# Redesigning a Helical Minibinder for a Clostridial Amidase

The target is an amidase from Clostridia, possibly a single domain of it, with this sequence: MTIIINFEYNVVMNKYDRISAINYAQKYALSPNPNFYHFGGIGGDCTNFISQCLLAGGCNMQYSSNGWYYNSSYDRSPSWTSVSELHNFLLNNKKSGPHGEIISLNSLEIGDIIQLKQNTSRFNHTVIITKIQNGEIYVCAHSNDALHRKLSTYNFIELIPIHIIKIP

The starting design is a 67-residue minibinder: MTFDEFFEKEGMSRRSRAIFFAFFELLKRYRGDWRMRRRILKRADRLLGEPAAAYLSELIQEDDENQ

Folding the sequences together gives this model.
């Protein structure tokens, strides 16, 4: 009994909690969390919002020069708020925190993310999958704020489907 | 958002705008120096307020990405 309970506890604590991530995403998609700065200046809030979702999913911050962390609106890693820097961090991270793997779009799950290139020279938007129904993918995002918006309604040139894994 | 739009939104004086630009040039000088930039932004927060420090942090991050 105790050994089995400890094993299940370790699995729950060591895996990316997709339900907690999407519950966070749905709660704050249209009403920003006041514990985090809402970036409206240059790049908007899209990546800051996604980072909050990953954190809510139990991913640990990584406090290093090339890490992934948020202490304040001006004391945070570039990866916390930048589409390209989050991409680079996720794909290369081997330490405690979120890790990302590019897989086919049809293999993604709720809590996974998609990066979009929307009529620009670079990828400029990141969204989180919160519902998959009848082959349709629905997302939450900031800037422009979206709650369960169909992926098919976005205008984009390219997308990068990223499967999220927690490294404990 | 342009500098002028931000300054109008925040009601920044001519003096505060000059201080803001001084901070931005200082941040550029310390490219790659994460600890020094954190200290600079903390001082910008104290002198100009959090919205200015946050906007400076966004500006310098975008400047770095364009290098």
């Amino acid at each position: 009994m105790t050994i089995i309970i400890n094993f299940e506890y370790n699995v729950v604590m060591n895996k990316y909690d997709r339900i907690s991530a999407i519950n966070y995403a749905q709660k704050y998609a249209l009403s920003p969390n006041p514990n985090f700065y809402h970036f409206g200046g240059i790049g908007g809030d899209c990546t800051n919002f996604i980072s909050q979702c990953l954190l809510a999913g139990g991913c640990n911050m990584q406090y290093s020069s090339n890490g992934w962390y948020y202490n304040s609106s001006y004391d945070r890693s570039p990866s916390w708020t930048s589409v390209s820097e989050l991409h680079n961090f996720l794909l290369n991270n081997k330490k405690s925190g979120p890790h990302g793997e590019i897989i086919s779009l049809n293999s993604l799950e709720i809590g996974d993310i998609i990066q979009l290139k929307q009529n620009t020279s670079r990828f400029n938007h990141t969204v989180i999958i919160t519902k998959i129904q009848n082959g349709e993918i629905y997302v939450c995002a900031h800037s422009n704020d979206a709650l369960h918006r169909k992926l098919s309604t976005y205008n984009f040139i390219e997308l990068i489907p990223i499967h999220i894994i927690k490294i404990p | 958002m342009t500098f002028d739009e931000f300054f109008e939104k925040e009601g920044m004086s001519r003096r505060s705008r000059a201080i803001f630009f001084a901070f931005f040039e200082l941040l550029k000088r310390y490219r790659g120096d994460w600890r020094m930039r954190r200290r600079i932004l903390k001082r910008a927060d104290r002198l100009l307020g959090e919205p200015a420090a946050a906007y400076l942090s966004e500006l310098i991050q975008e400047d770095d990405e364009n290098q």

Every structure and every binding effect described here is a computational prediction, not a laboratory measurement.

## Step 1: A53->D

A53 sits on helix 4 of the binder, where its small methyl side chain rests against the target's Y74. The replacement puts a negatively charged aspartate there.

Predicted outcome for A53->D: a large loss of affinity. The replacement is dropped. The model no longer places the binder reliably, so there are no new contacts to read. A likely reason is that a charged side chain is poorly suited to a spot where a small nonpolar one had lain against an aromatic ring.

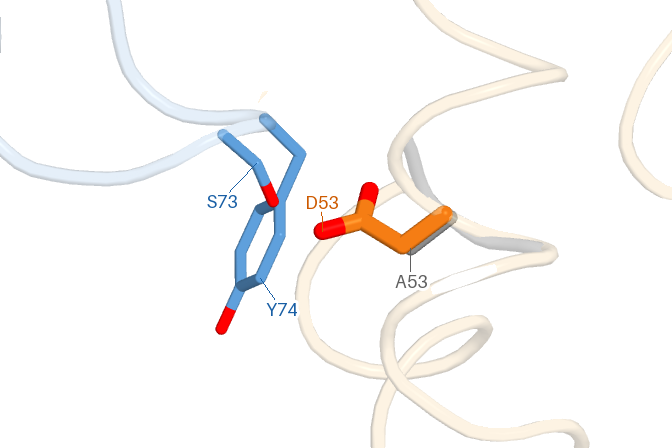
Close-up of A53->D laid onto the earlier design's pose, with the old side chain in gray, the new one in orange, and the target's S73 and Y74 in blue. Each close-up shows one of several predicted models, with close polar atoms joined by dashes; the discussion ignores those that don't recur across predictions.

## Step 2: Y55->F

Y55, also on helix 4, lies against the target's G41 and I42. Phenylalanine keeps the aromatic ring and removes only the hydroxyl group.

The predicted effect of Y55->F on binding is null, and the best design so far stays as it was. F55 still covers G41 and I42. Elsewhere, the binder's Q61 loses a hydrogen bond to the target's R76, and E65 loses a salt bridge with R122. The hydroxyl probably contributes little, since the ring keeps its place without it.

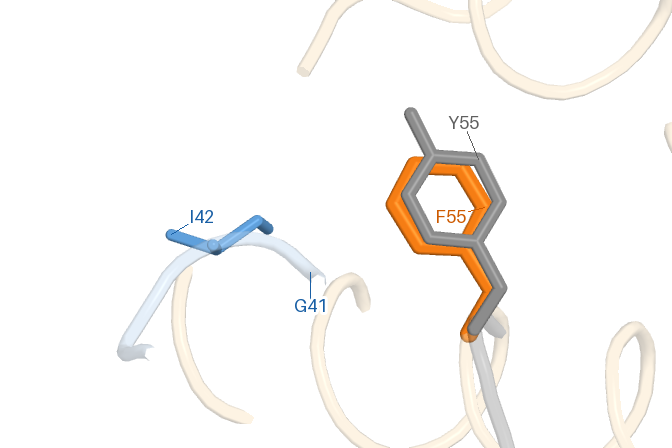
Close-up of Y55->F beside the target's G41 and I42.

## Step 3: L41->P

L41 is on helix 3, and its nonpolar side chain sits against the target's Y74. The replacement is proline, which is both smaller and more rigid.

What L41->P is predicted to do to binding is weaken it severely, so it is not kept. The model gives no dependable placement for this variant. Proline disrupts helices when placed inside them, so the likely damage is to helix 3 itself as well as to the contact with Y74.

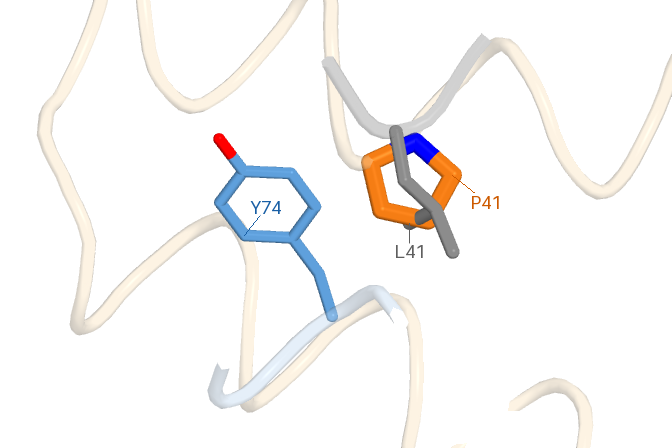
Close-up of L41->P beside the target's Y74.

## Step 4: E58->N

E58, on helix 4, touches the target's F39, G41 and I42, and its side chain hydrogen-bonds to the backbone of I42. Asparagine is shorter and carries no charge, but it can still form hydrogen bonds.

As far as binding the target goes, E58->N is predicted to be neutral, and the best design so far is unchanged. N58 keeps the bond to the backbone of I42 and the contact with F39, and adds a hydrogen bond to the target's R76. Nearby, the binder's M1 and F6 gain contacts with G41 and I42 respectively, while L59 leaves I42. The likely reading is that one set of polar contacts has been exchanged for a comparable one.

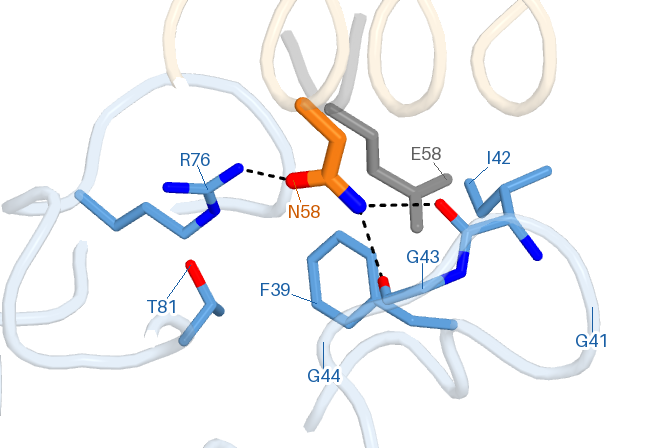
Close-up of E58->N with the target's F39, G41, I42, G43, G44, R76 and T81.

## Step 5: A53->V

This step returns to A53 and its contact with the target's Y74. Valine is larger than alanine but still nonpolar.

Per the model, A53->V probably does not alter affinity for the target, and it is not carried forward. V53 remains against Y74. The binder's R38 gains a salt bridge with D75, and E58 gains a hydrogen bond to the backbone of G43, while D45 and Q61 lose hydrogen bonds to Y74 and R76. Set beside the aspartate of step 1, this suggests that the position tolerates some extra bulk but not a charge.

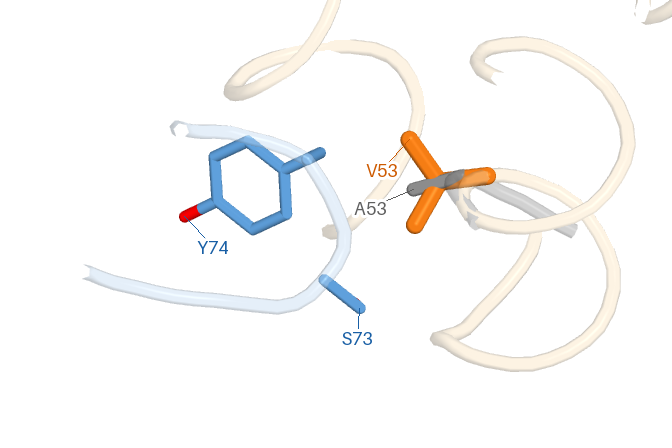
Close-up of A53->V beside the target's S73 and Y74.

## Step 6: L41->D with D45->Q

Two replacements are made on helix 3, and both old residues meet the target's Y74: L41 through nonpolar contact, D45 through contact and a hydrogen bond. Aspartate takes position 41, and uncharged glutamine takes position 45.

Predicted outcome for the pair: a large loss of affinity. The best design so far stands. The model offers no reliable placement, so the contacts cannot say which replacement does the harm. Losing a nonpolar side chain at position 41 is a plausible cause, but this pair alone does not prove it.

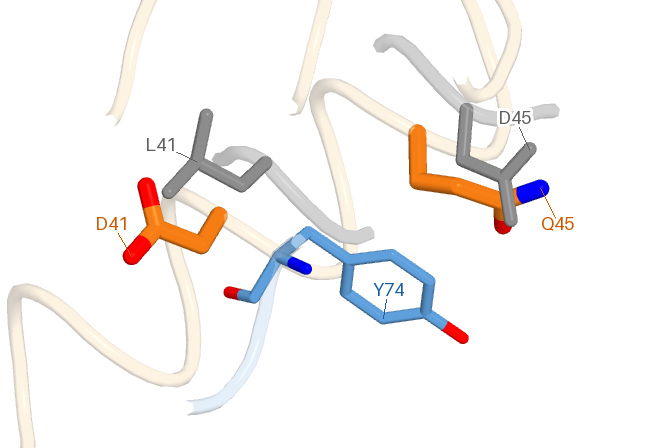
Close-up of L41->D and D45->Q around the target's Y74.

## Step 7: A53->D with L59->Q

Here the aspartate of step 1 is combined with a second change on helix 4. L59 rests against the target's I42, and glutamine would make that position polar.

The predicted effect of this pair on binding is strongly unfavorable, and neither replacement is kept. Again there is no trustworthy placement. Since A53->D is predicted to be just as damaging by itself, it may account for the whole result, and the effect of L59->Q remains unknown.

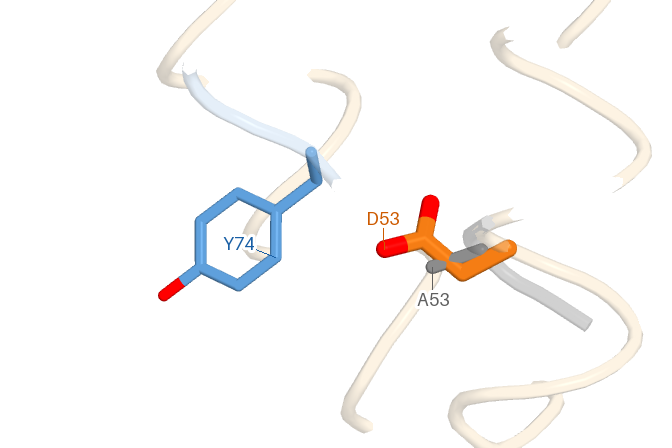
Close-up of A53->D beside the target's Y74.

## Step 8: L41->D

Now L41->D is tried alone, with position 45 left as aspartate. The old leucine lies against the target's Y74.

What L41->D is predicted to do to binding is weaken it greatly, and it is discarded. This time the model does show contacts: D41 still touches Y74, and the binder's R38 even gains a salt bridge with D75. Touching Y74 is evidently not enough. The likely cost is putting a charge where a nonpolar side chain had been, which also makes this replacement a sufficient explanation for step 6.

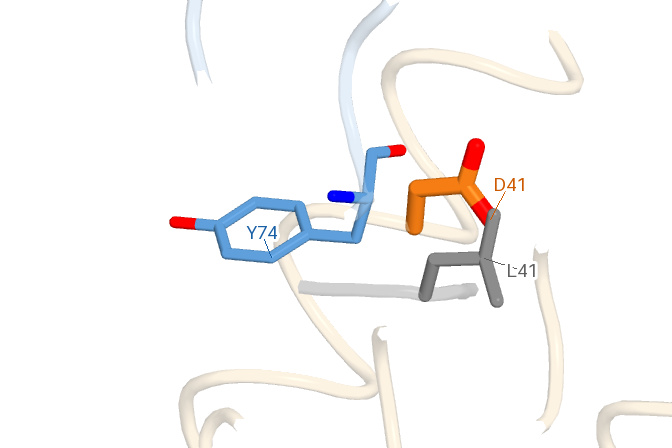
Close-up of L41->D beside the target's Y74.

## Step 9: R38->E with Y55->F

R38, on helix 3, lies against the target's D75. Glutamate reverses its charge. Alongside it comes Y55->F, at the helix 4 position that covers the target's G41 and I42.

As far as binding the target goes, the pair is predicted to be detrimental, and the best design so far is retained. F55 keeps its contacts, but E38 now sits near D75 with the same negative charge. Because Y55->F alone is predicted to be neutral, the loss most likely comes from R38->E, through repulsion between like charges.

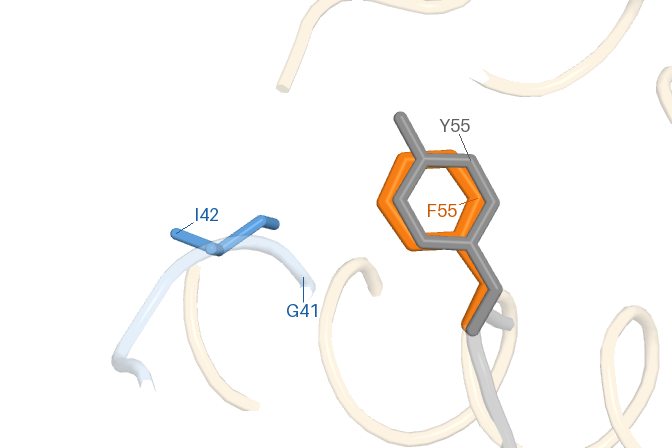
Close-up of Y55->F beside the target's G41 and I42.

## Step 10: Y55->M

Y55, which touches the target's G41 and I42, is replaced by methionine, a flexible nonpolar side chain without a ring.

Per the model, Y55->M probably does not alter affinity for the target, so the design is left as it was. M55 stays against I42 but gives up G41. Elsewhere, R38 gains a salt bridge with D75, and E58 a hydrogen bond to the backbone of G43. Together with phenylalanine, this suggests that the position needs a sizeable nonpolar surface more than an aromatic ring.

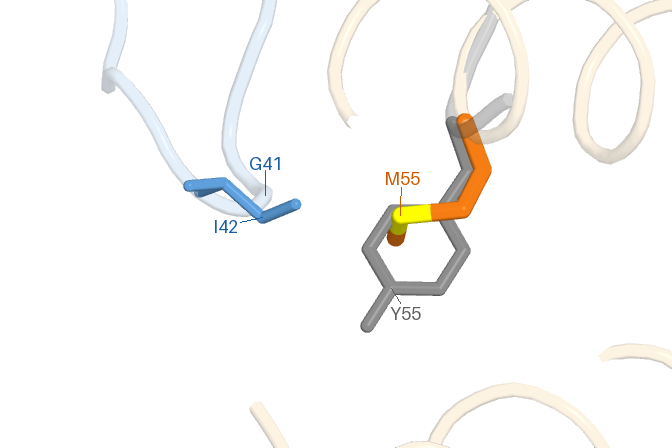
Close-up of Y55->M beside the target's G41 and I42.

## Step 11: W34->Q with S57->L

W34, on helix 3, lies against the target's Y69 and hydrogen-bonds to it. S57, on helix 4, touches Y74 and hydrogen-bonds to R76 and to the backbone of S73. Glutamine replaces the large aromatic residue, and leucine replaces the small polar one.

Predicted outcome for the pair: a gain of affinity. Both replacements are carried forward. Q34 keeps a hydrogen bond to Y69, and L57 lies against Y74 and R76. The binder's F6 now meets I42, R38 forms a salt bridge with D75, and A54 reaches S73, although E58 and L59 give up contacts with I42. Added nonpolar contact from L57 is a likely contributor, but the pair was not separated.

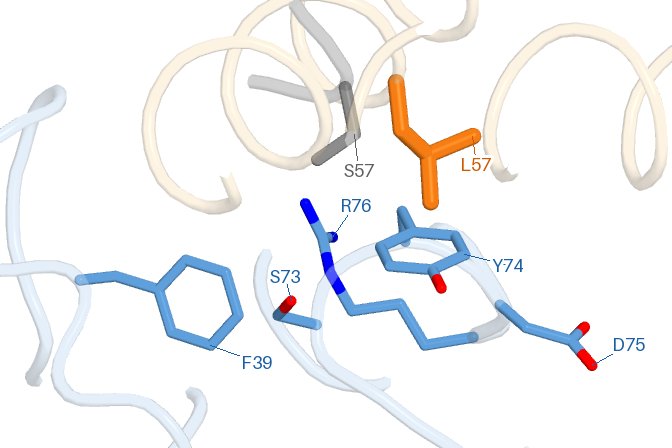
Close-up of S57->L with the target's F39, S73, Y74, D75 and R76.

## Step 12: L41->F with K42->R

On helix 3, L41 sits against the target's Y74, and its neighbor K42 only grazes that residue. Phenylalanine brings a bulkier, aromatic side chain, while arginine preserves the positive charge.

The predicted effect of this pair on binding is strongly unfavorable, and the best design so far remains that of step 11. F41 and R42 both still reach Y74, but Q34 loses its hydrogen bond to Y69, R38 its contact with D75, and E58 its salt bridge with R76. The stiff ring at position 41 may fit badly and disturb its surroundings, though K42->R was not tested alone.

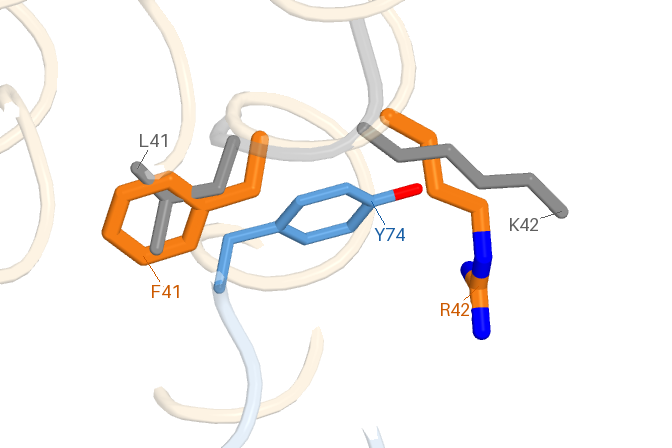
Close-up of L41->F and K42->R beside the target's Y74.

## Step 13: Q34->N with E50->I

Q34, on helix 3, hydrogen-bonds to the target's Y69. E50, on helix 4, touches Y37 and S73 and hydrogen-bonds to S73. Asparagine shortens the first side chain, and isoleucine makes the second nonpolar.

What this pair is predicted to do to binding is weaken it, and it is not adopted. N34 has no lasting contact with the target, and I50 keeps Y37 but loses S73. The likely cause is lost hydrogen bonding, with the share of each replacement unresolved.

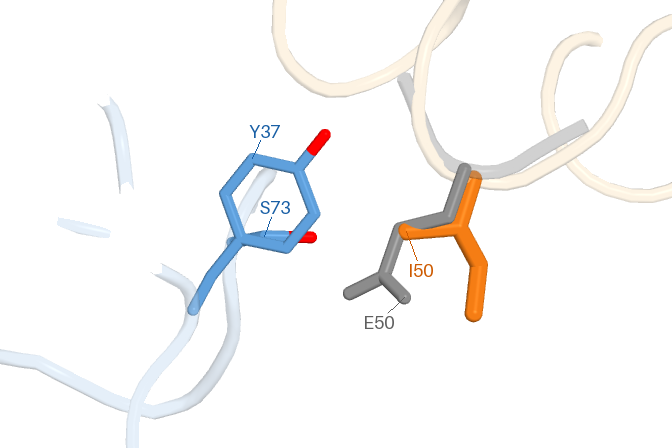
Close-up of E50->I beside the target's Y37 and S73.

## Step 14: L41->M with A54->V

L41 again lies against the target's Y74. A54, on helix 4, touches Y37 and S73. Methionine is a flexible nonpolar stand-in for leucine, and valine adds bulk to alanine.

As far as binding the target goes, the pair is predicted to be neutral, so neither replacement is kept. M41 stays on Y74, and V54 extends its reach to F39 and I42. In exchange, F6 loses I42, and D45 loses its hydrogen bond to Y74. Both positions probably accept these nonpolar substitutes, although opposing effects could be hidden in the pair.

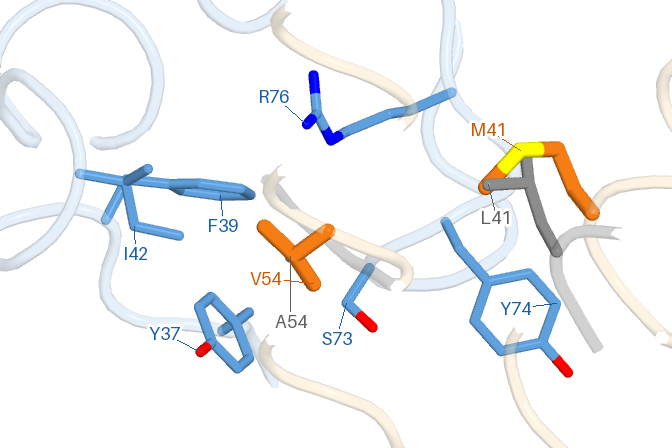
Close-up of L41->M and A54->V with the target's Y37, F39, I42, S73, Y74 and R76.

## Step 15: E58->N

The replacement of step 4 is tried again, now in the design that carries Q34 and L57. In this setting, E58 forms a salt bridge with the target's R76.

Per the model, E58->N probably boosts affinity for the target, and it is carried forward. N58 hydrogen-bonds to R76 and to the backbone of I42. An uncharged side chain able to form hydrogen bonds may suit this spot better now, but the contacts do not fully explain why the same change was neutral before.

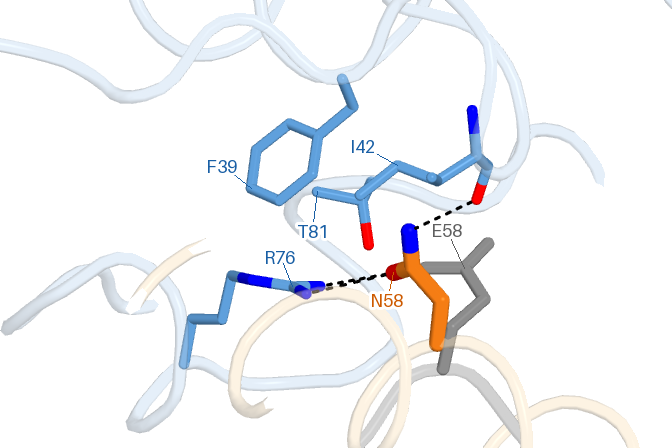
Close-up of E58->N with the target's F39, I42, R76 and T81.

## Step 16: L41->W

L41, still against the target's Y74, is replaced by tryptophan, the largest of the natural side chains.

Predicted outcome for L41->W: a large loss of affinity. The best design so far keeps its leucine. The model finds no dependable placement. As with phenylalanine in step 12, a bulky, rigid ring is probably too much for this position.

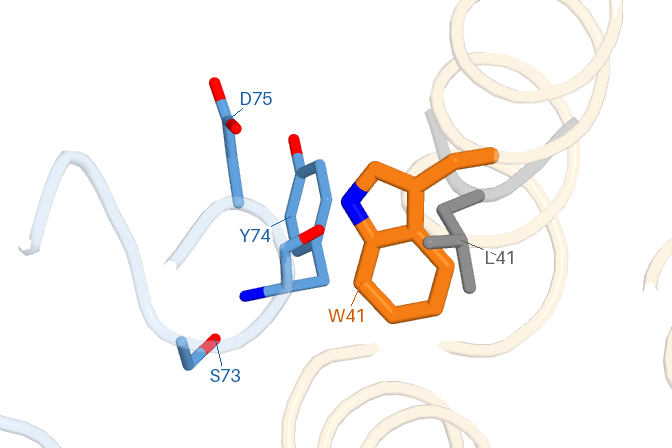
Close-up of L41->W laid onto the earlier design's pose, with the target's S73, Y74 and D75.

## Step 17: E65->R

E65 lies near the end of helix 4. It hydrogen-bonds to the target's S84 but also sits close to E85, which carries the same negative charge. Arginine reverses the binder's charge here.

The predicted effect of E65->R on binding is favorable, and the replacement is carried forward. R65 lies against E85 and forms a salt bridge with it, while the binder's M1 and K9 gain contacts with I42 and G41. The likely reason is that attraction between opposite charges replaces repulsion.

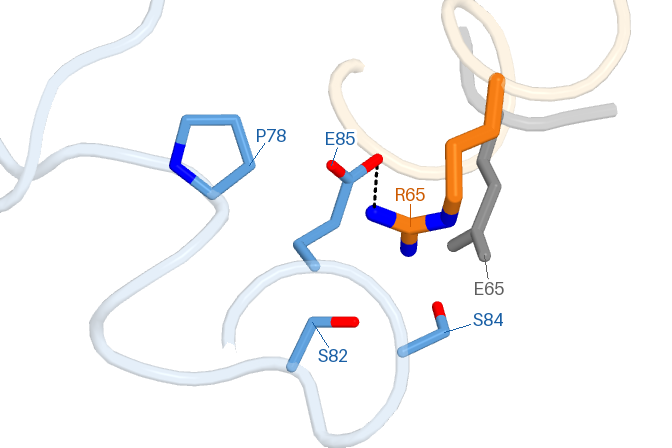
Close-up of E65->R with the target's P78, S82, S84 and E85.

## Step 18: N58->T

N58, introduced in step 15, hydrogen-bonds to the target's R76 and to the backbone of I42. Threonine is also small, uncharged and able to form hydrogen bonds.

What N58->T is predicted to do to binding is leave it as is, so asparagine stays. T58 keeps the bond to R76 but loses the one to I42. The binder's L57 gains contact with D75, and Q61 a hydrogen bond to R76, which may offset the loss.

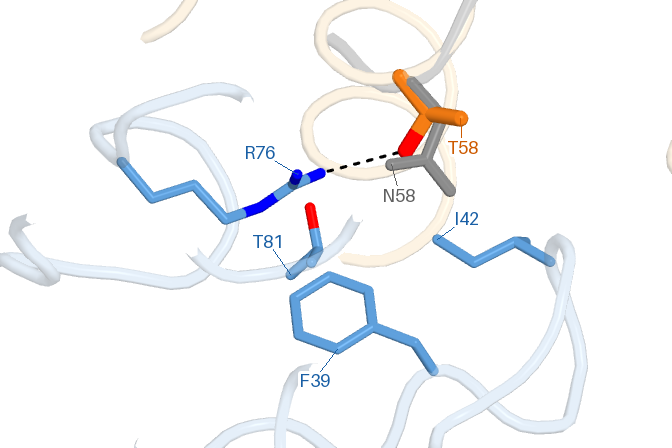
Close-up of N58->T with the target's F39, I42, R76 and T81.

## The final design

The overall best is the design from step 17, which carries W34->Q, S57->L, E58->N and E65->R. It is predicted to bind far better than the starting design: MTFDEFFEKEGMSRRSRAIFFAFFELLKRYRGDQRMRRRILKRADRLLGEPAAAYLLNLIQEDDRNQ

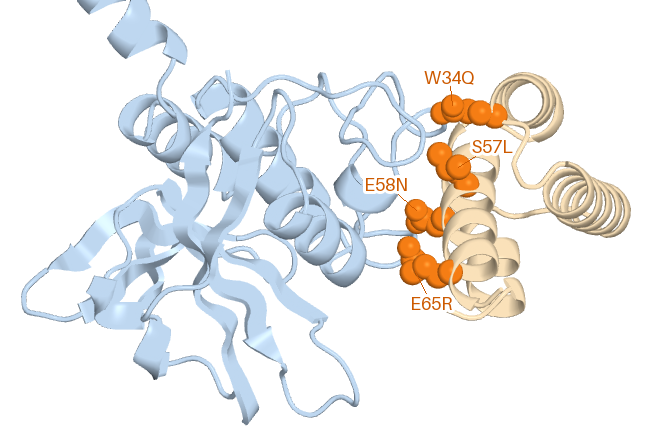
The whole final complex, with the target in pale blue, the binder in pale orange, and the side chains that differ from the start shown as orange spheres.

## What this target wants from a binder

The predictions favor a nonpolar patch against the target's Y74, framed by well-matched charges. Position 41 is the most sensitive. Leucine serves well and methionine appears acceptable, whereas aspartate and proline are strongly disfavored, as are tryptophan and, in a paired test, phenylalanine. Position 53 wants a small nonpolar side chain, alanine or valine, and no negative charge. Leucine at 57 seems to extend this patch, though it was only tested together with W34->Q.

Toward the target's I42, position 55 accepts tyrosine, phenylalanine or methionine. Position 58 suits a small, uncharged side chain that can hydrogen-bond to R76, with the benefit depending on the surrounding design.

Charge should complement the target. A positive side chain is favored at 38, facing D75, and at 65, facing E85; a negative one at either place invites repulsion. Glutamine at 34 and glutamate at 50 offer hydrogen bonds to Y69 and S73 that seem worth keeping, but since they were changed together, their separate value remains open.